# A helical minibinder against a Bacteroidota Hpt domain

The starting design was a 76-residue minibinder that laid its second and third helices across an Hpt domain-containing protein from Bacteroidota. All structures and binding effects here were computed, and none were measured.

Target: MEINYKLYRIREMAEGDEDFVKELVSAFLQEIPEDMFHLKEAVLEFNNTQIKYYAHKMKPTIDLFETGLLEDIIELEKMGNSTGNNSEIQTIFLKVITQLELVIAEMKLDFNIA

Starting binder: MEEEREAVEEMEEELRAAIKALRGEGGSEDEMAKAAFSVARRFIRRFKNVNKTLAFRILVEFLWEVREEEEEEEEQ

Modelled complex:
């Protein structure tokens, strides 16, 4: 099922402890939706400092679960450093949020989490 | 509150010690990641009333830092 995220690296590092793998997935599902909410608020308010903060915060998790968004979140973080075009920020933000919603939905299905 | 702070500091110290030992032995990024997972697993299960999200946050940030340090060394 792992279409929108991958657990190959996590499973190797967990050395067969599938209960721990599920704990990590549960932590993702507890943390990432709140980060997404705050990132959305920052984008809507044109708050570049907060856009940078939440993009930076989400970056290690996005990488660990191999969501395919690493380059996008890095770009969003960089745009938080500049007075760049708000249209470009919104475009990348929508790509990130759309993909993360697919990741969240798939994780909930794969691990029977409501 | 002080117990949670002490637990976090203990986890961070244990992570740093494990990584320092592996670097002294020429350990790979994969070995460092497995050590970090082992430390995090022990803390999450030892301190069940500790905020698991915080332990998770420490783990992922540490793994990211290890990866960045490896990339910097490869550029030299």
């Amino acid at each position: 099922m792992e279409i929108n995220y991958k657990l190959y690296r996590i499973r190797e590092m967990a050395e067969g402890d599938e209960d721990f793998v599920k704990e990590l997935v549960s932590a993702f599902l507890q943390e990432i939706p709140e980060d997404m909410f705050h990132l959305k608020e920052a984008v809507l308010e044109f708050n570049n400092t907060q856009i940078k903060y939440y993009a930076h915060k989400m970056k290690p998790t996005i990488d660990l679960f191999e969501t395919g968004l690493l380059e996008d979140i890095i770009e969003l973080e960089k745009m938080g450093n500049s007075t760049g075009n708000n249209s470009e920020i919104q475009t990348i933000f929508l790509k990130v949020i759309t993909q993360l919603e697919l990741v969240i939905a798939e994780m909930k299905l794969d691990f029977n989490i409501a | 509150m002080e117990e949670e702070r002490e637990a976090v500091e203990e986890m961070e110290e244990e992570l740093r010690a494990a990584i320092k030992a592996l670097r002294g032995e020429g350990g790979s990024e994969d070995e460092m990641a497995k050590a970090a997972f082992s430390v995090a697993r022990r803390f999450i299960r030892r301190f069940k009333n500790v905020n698991k999200t915080l332990a998770f946050r420490i783990l992922v940030e540490f793994l990211w830092e290890v990866r960045e340090e490896e990339e910097e060394e490869e550029e030299q």

Binder helix 2 covered a hydrophobic patch around target Met13, Phe20 and Leu24, bordered by acidic residues. Helix 3 ran past target Ala27 and Glu31 toward Pro60 and Leu64. Each candidate carried mutations to the template, the best design so far, and these were kept only if predicted binding improved.

## Helix 3 and its neighbors

The first candidate was Arg57Gln. The arginine had formed a salt bridge with target Glu31 and hydrogen bonds to Thr61 and the backbone of Lys57, whose positive charge lay close by. The mutation probably left the binder holding on just as tightly, as modelled. Glutamine hydrogen-bonded to Glu31, and relief from repulsion may have offset the lost bridge.

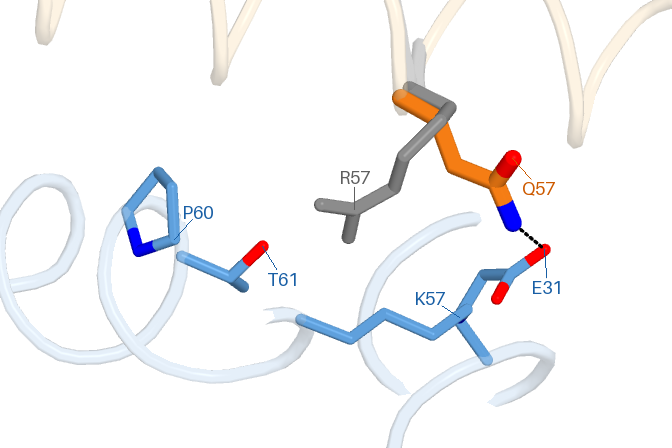
Arg57Gln near target Glu31, Lys57 and Thr61, with the old side chain gray, the new one orange and target residues blue. Each close-up shows one of several predicted models, with close polar atoms joined by dashes; the discussion ignores those that don't recur across predictions.

Arg57Asn came with Trp64Glu and Arg67His. Trp64 had rested on target Lys59, Pro60, Asp63 and Leu70, while Arg67 bridged to Asp63. The predicted verdict was unfavorable. Glu64 paired with target Lys59, but Asn57 only grazed Glu31 and His67 had no steady partner. Losing both arginine bridges may have hurt, though no mutation was isolated.

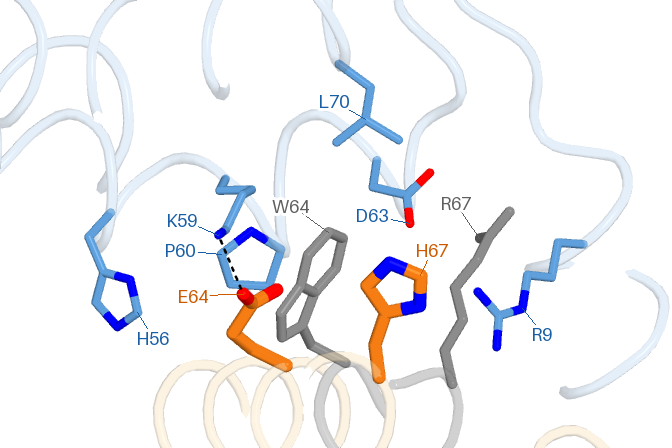
Trp64Glu and Arg67His near target Lys59, Pro60 and Asp63.

Phe37Asp, Trp64Gln and Arg67Lys followed. Alongside the two helix 3 positions, this changed a ring nestled among target Ile10, Met13, Ala14, Phe20 and Leu24. Predicted affinity fell far below the template's, and the binder could not be placed reliably. A carboxylate in that greasy pocket was the likeliest of the three causes.

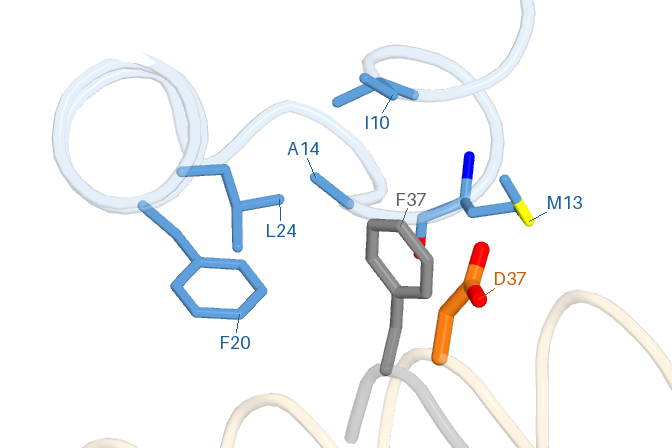
Phe37Asp, laid onto the earlier design's pose, among target Ile10, Met13, Ala14, Phe20 and Leu24.

## The Phe20 patch and its surroundings

Arg41Leu replaced a side chain that lay against target Phe20, bridged to Asp17 and hydrogen-bonded to the Ala14 backbone. The binder was predicted to hold less tightly. Leucine kept only the Phe20 contact, suggesting that the arginine's polar tip mattered.

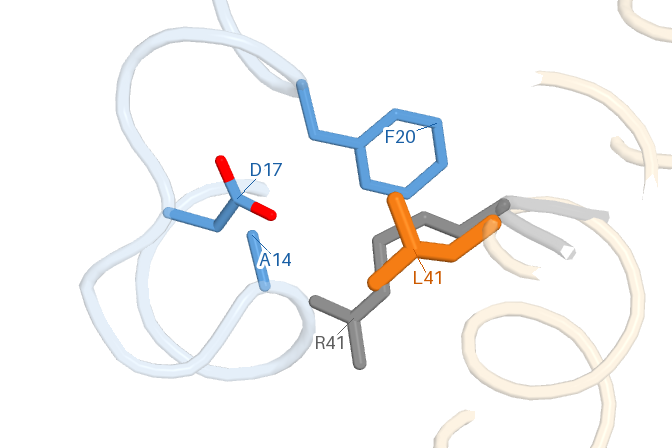
Arg41Leu beside target Ala14, Asp17 and Phe20.

Arg41Ile with Arg57Tyr exchanged the arginines facing target Asp17 and Glu31. The computed verdict was unfavorable. Isoleucine, like leucine, reached only Phe20, and tyrosine found no lasting contact. Lost polar bonds at position 41 could explain this, although the tyrosine may have contributed.

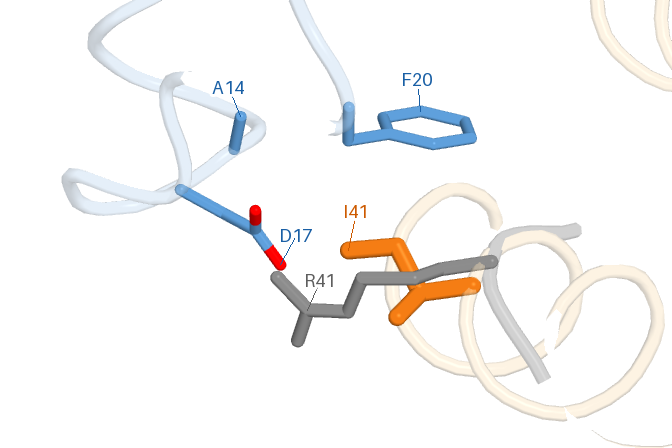
Arg41Ile beside target Ala14, Asp17 and Phe20.

Glu29Ser altered a residue that only brushed target Arg9. Predicted affinity stayed about level. Serine made no steady contact, so little seemed to depend on this peripheral position.

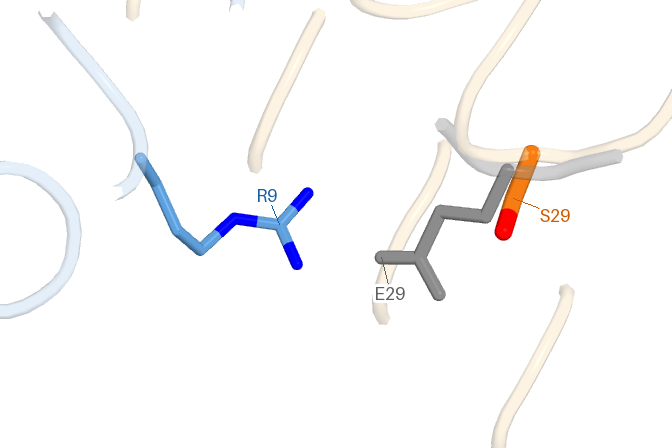
Glu29Ser near target Arg9.

Phe56Ile changed a ring packed against target Leu24, Ala27, Glu31, Thr61 and Phe65. The mutation was predicted to tighten binding, and this candidate became the template. Isoleucine sat on target Glu23, Leu24 and Ala27. Binder Ala40 now reached Phe20, and Lys52 took over the Glu23 salt bridge from Arg45. Perhaps the smaller side chain let the helices settle better.

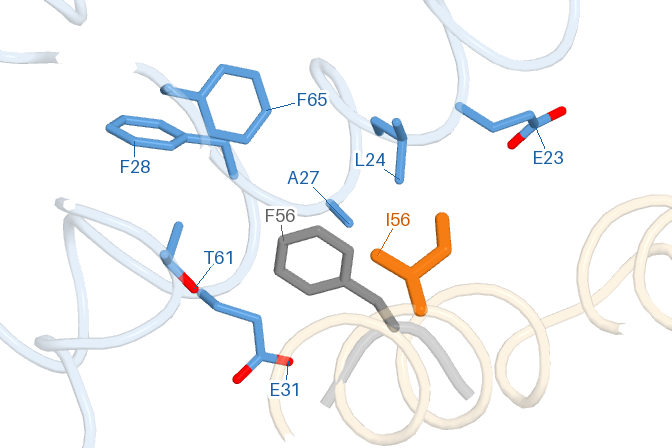
Phe56Ile among target Glu23, Leu24, Ala27, Glu31, Thr61 and Phe65.

Ala40Val was paired with Glu75Arg. The alanine touched target Phe20, while the glutamate had no steady partner. The predicted verdict was favorable, and both joined the template. Valine stayed on Phe20, although binder Ile44 lost it, and Arg75 remained unengaged. Fuller packing against the ring was plausible, but so was a benefit from making the binder less negative toward an acidic target.

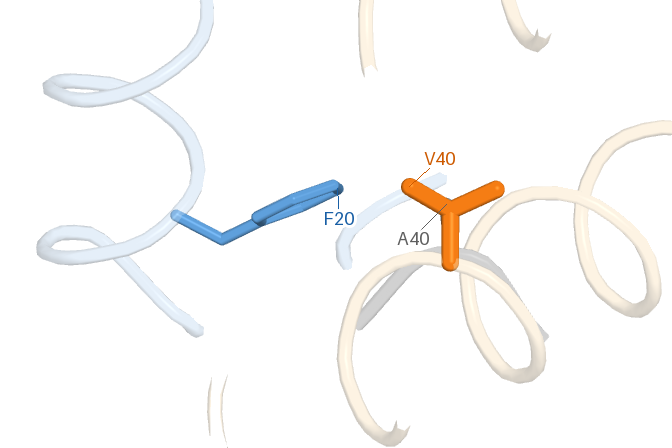
Ala40Val against target Phe20.

## From Gln30 to the Pro60 patch

Thr53His replaced a threonine that lay on target Ala27 and Glu31 and hydrogen-bonded to Gln30. Computed affinity hardly departed from the template's. Histidine kept the Gln30 bond and added one to Ser26 but left Glu31, apparently an even trade.

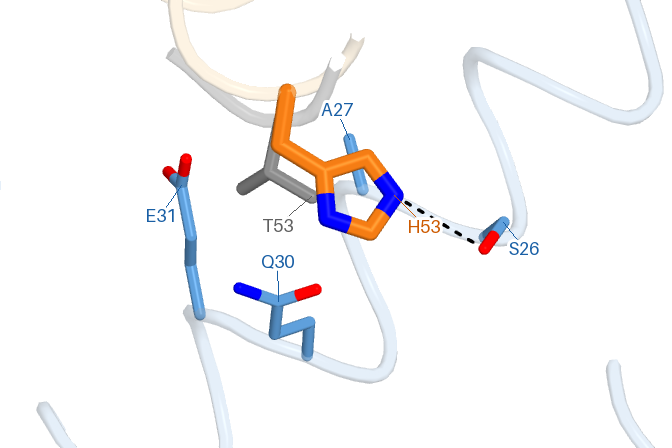
Thr53His near target Ser26, Ala27, Gln30 and Glu31.

Leu63Ala shortened a side chain resting on target Leu64. The binder was expected to hold less tightly. Alanine no longer reached the target, and no other contacts changed, so lost hydrophobic packing was the probable cause.

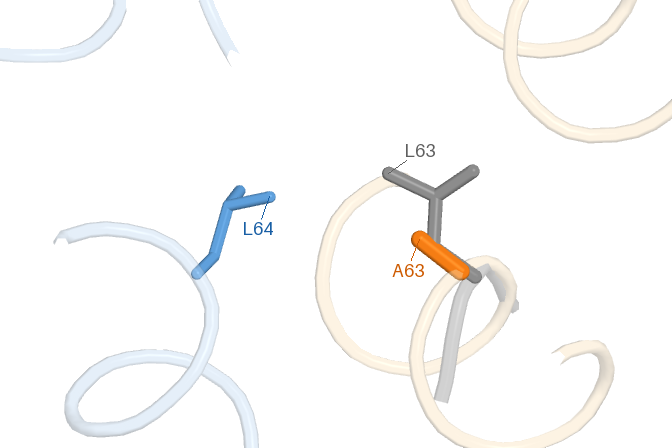
Leu63Ala opposite target Leu64.

Phe37Met, Val60Thr and Leu63Tyr changed the ring in the Met13 pocket, the valine on target Pro60, Thr61 and Leu64, and the leucine on Leu64. The predicted verdict was strongly unfavorable, and no trustworthy binding arrangement emerged. Both candidates lacking Phe37 had fared this way, which implicated the ring, though each carried other mutations.

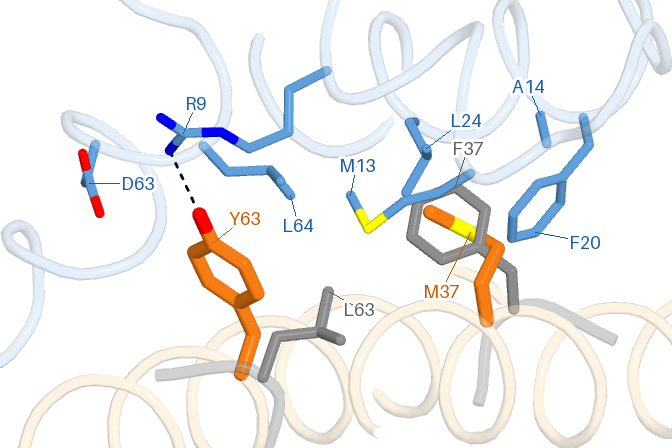
Phe37Met and Leu63Tyr with target Met13, Phe20, Leu24 and Leu64.

Val50Ile, in a loop without steady target contact, came with Val60Ile and Leu63Ala, both facing target Leu64. Predicted affinity was about unchanged. Ile50 stayed clear of the target, Ala63 skimmed Arg9, and Ile60 kept the valine's partners. Since Leu63Ala alone had hurt, the larger Ile60 may have compensated, as might a new bridge from binder Glu29 to target Arg9.

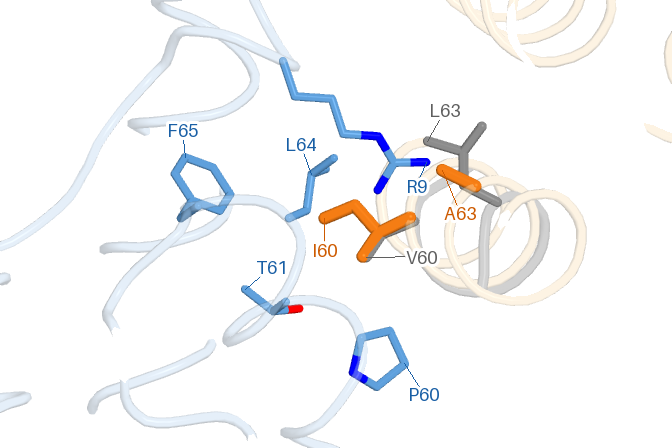
Val60Ile and Leu63Ala near target Arg9, Pro60, Thr61 and Leu64.

## The edges of the interface

Lys34Tyr and Lys52Leu replaced one lysine lying on target Met13 and Glu15 and another bridged to Glu23. The pair was predicted to loosen binding. Tyrosine hydrogen-bonded to Glu15 but left Met13, and leucine scarcely met Glu23. Removing positive charge beside these glutamates probably hurt, though the share of each mutation was unclear.

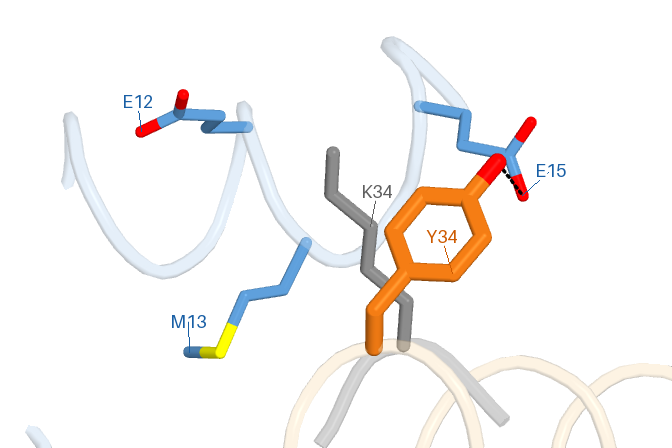
Lys34Tyr near target Glu12, Met13 and Glu15.

Trp64Gly stripped away the indole covering target Lys59, Pro60, Asp63 and Leu70. The computed verdict was neutral. Glycine only grazed Pro60, while binder Arg41 gained a bridge to Glu15 and Ile44 regained Phe20. Either those shifts compensated or the tryptophan contributed little, which made its loss a doubtful explanation for the earlier declines.

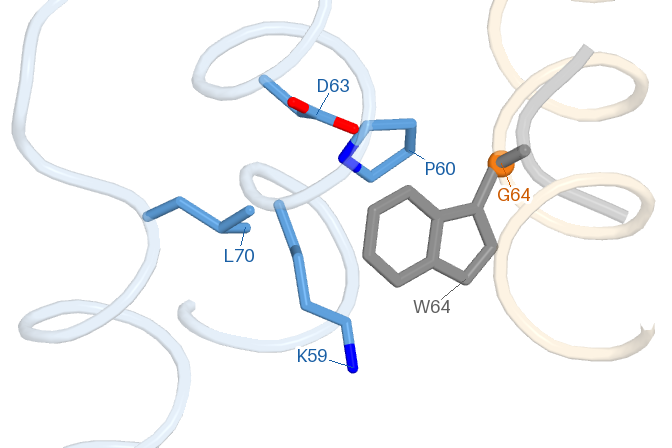
Trp64Gly beside target Lys59, Pro60, Asp63 and Leu70.

Lys52Arg and Val60Ser changed the partner of target Glu23 and the valine on Pro60, Thr61 and Leu64. Predicted affinity declined. Arginine preserved the salt bridge, but serine touched only Pro60, and binder Leu59 and Leu63 slipped off target Phe20 and Leu64. The small, polar serine was the likelier cause.

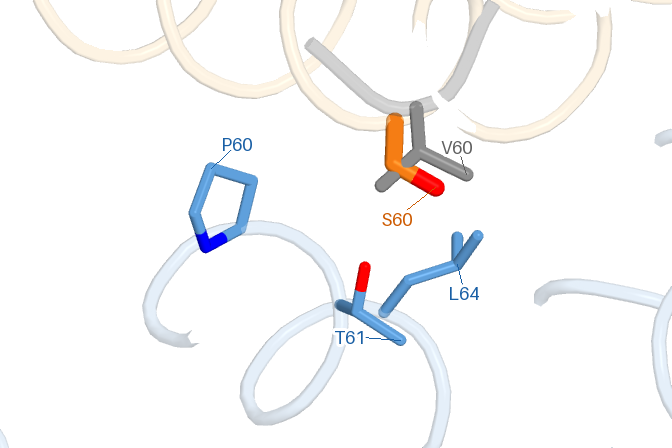
Val60Ser near target Pro60, Thr61 and Leu64.

Lys34Glu reversed the charge of the residue on target Met13 and Glu15. The binder was predicted to hold less tightly. Glutamate kept Met13 but lost Glu15, consistent with repulsion from an acidic rim that also included Glu12.

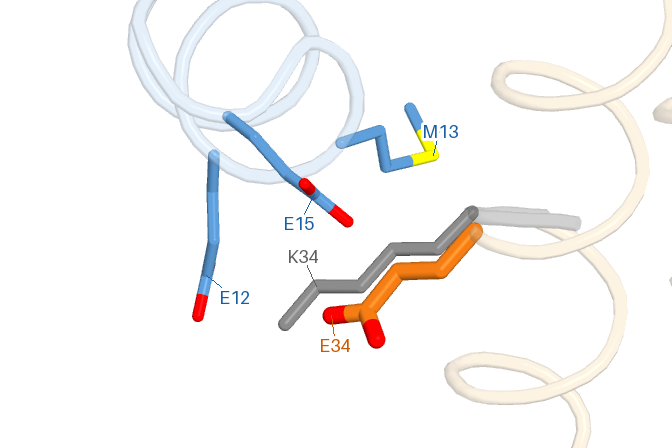
Lys34Glu near target Glu12, Met13 and Glu15.

Gly27Ala, Asp30Phe and Arg67Lys came together. Neither the loop glycine nor the aspartate had a steady contact, while the arginine bridged to target Asp63 close to the like-charged Arg9. The predicted verdict was favorable, and all three entered the template. Phe30 packed onto target Glu12 and Met13, Lys67 kept the bridge without crowding Arg9, and Ala27 stayed uninvolved. Added packing and reduced repulsion could both have helped, but were not tested separately.

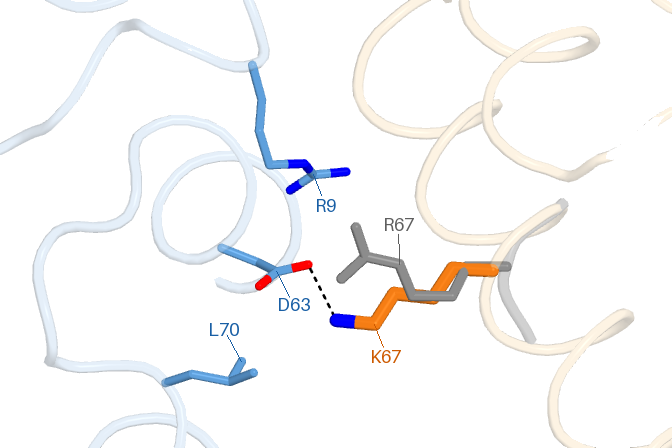
Arg67Lys near target Arg9, Asp63 and Leu70.

Arg45Lys, at a residue bridged to target Asp17, was combined with Asn49His, in a loop with no stable target contact. Computed affinity matched the template's fairly closely. Lysine kept the bridge and histidine found no partner, suggesting that either positive side chain served at position 45.

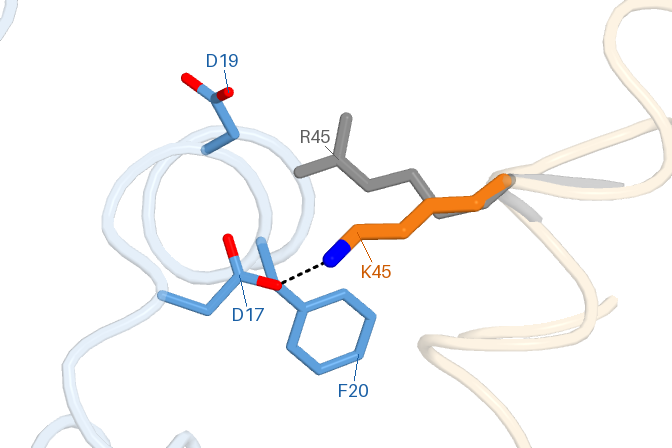
Arg45Lys near target Asp17, Asp19 and Phe20.

## The whole interface

The best design carried Gly27Ala, Asp30Phe, Ala40Val, Phe56Ile, Arg67Lys and Glu75Arg. It was predicted to bind far better than the starting design, with a confidently modelled interface.

Final binder: MEEEREAVEEMEEELRAAIKALRGEGASEFEMAKAAFSVVRRFIRRFKNVNKTLAIRILVEFLWEVKEEEEEEERQ

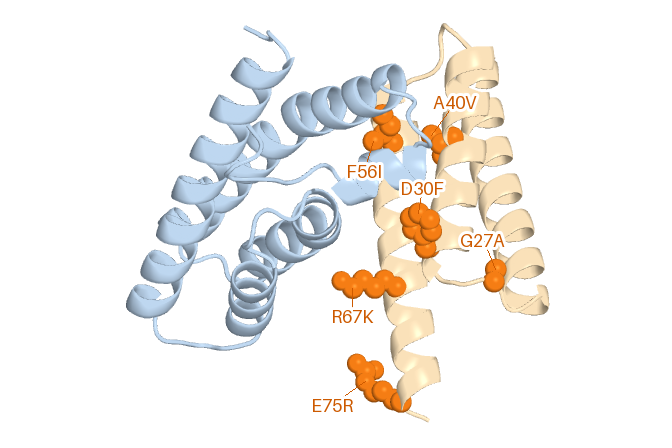
The final complex, with the target pale blue, the binder pale orange and side chains that differ from the start as orange spheres.

The predictions favored a hydrophobic center over target Met13, Phe20 and Leu24, with binder Phe37 retained and isoleucine rather than phenylalanine at position 56. Phe30 and Val40 suited that surface too, although each arrived with other mutations. Against target Pro60 and Leu64, they favored valine or isoleucine at binder position 60, and leucine at 63 when 60 was valine.

Around this center, the predictions favored positive side chains facing the target's acids: Lys34 by Glu15, Arg41 and a basic residue 45 by Asp17, Lys52 by Glu23, and Lys67 by Asp63. Binder positions 29, 53, 57 and 64 each tolerated a substitution. The changes to avoid were an acid at position 34, an aliphatic residue at 41 and, on the evidence of combined mutations, replacing Phe37 or putting a polar residue at 60.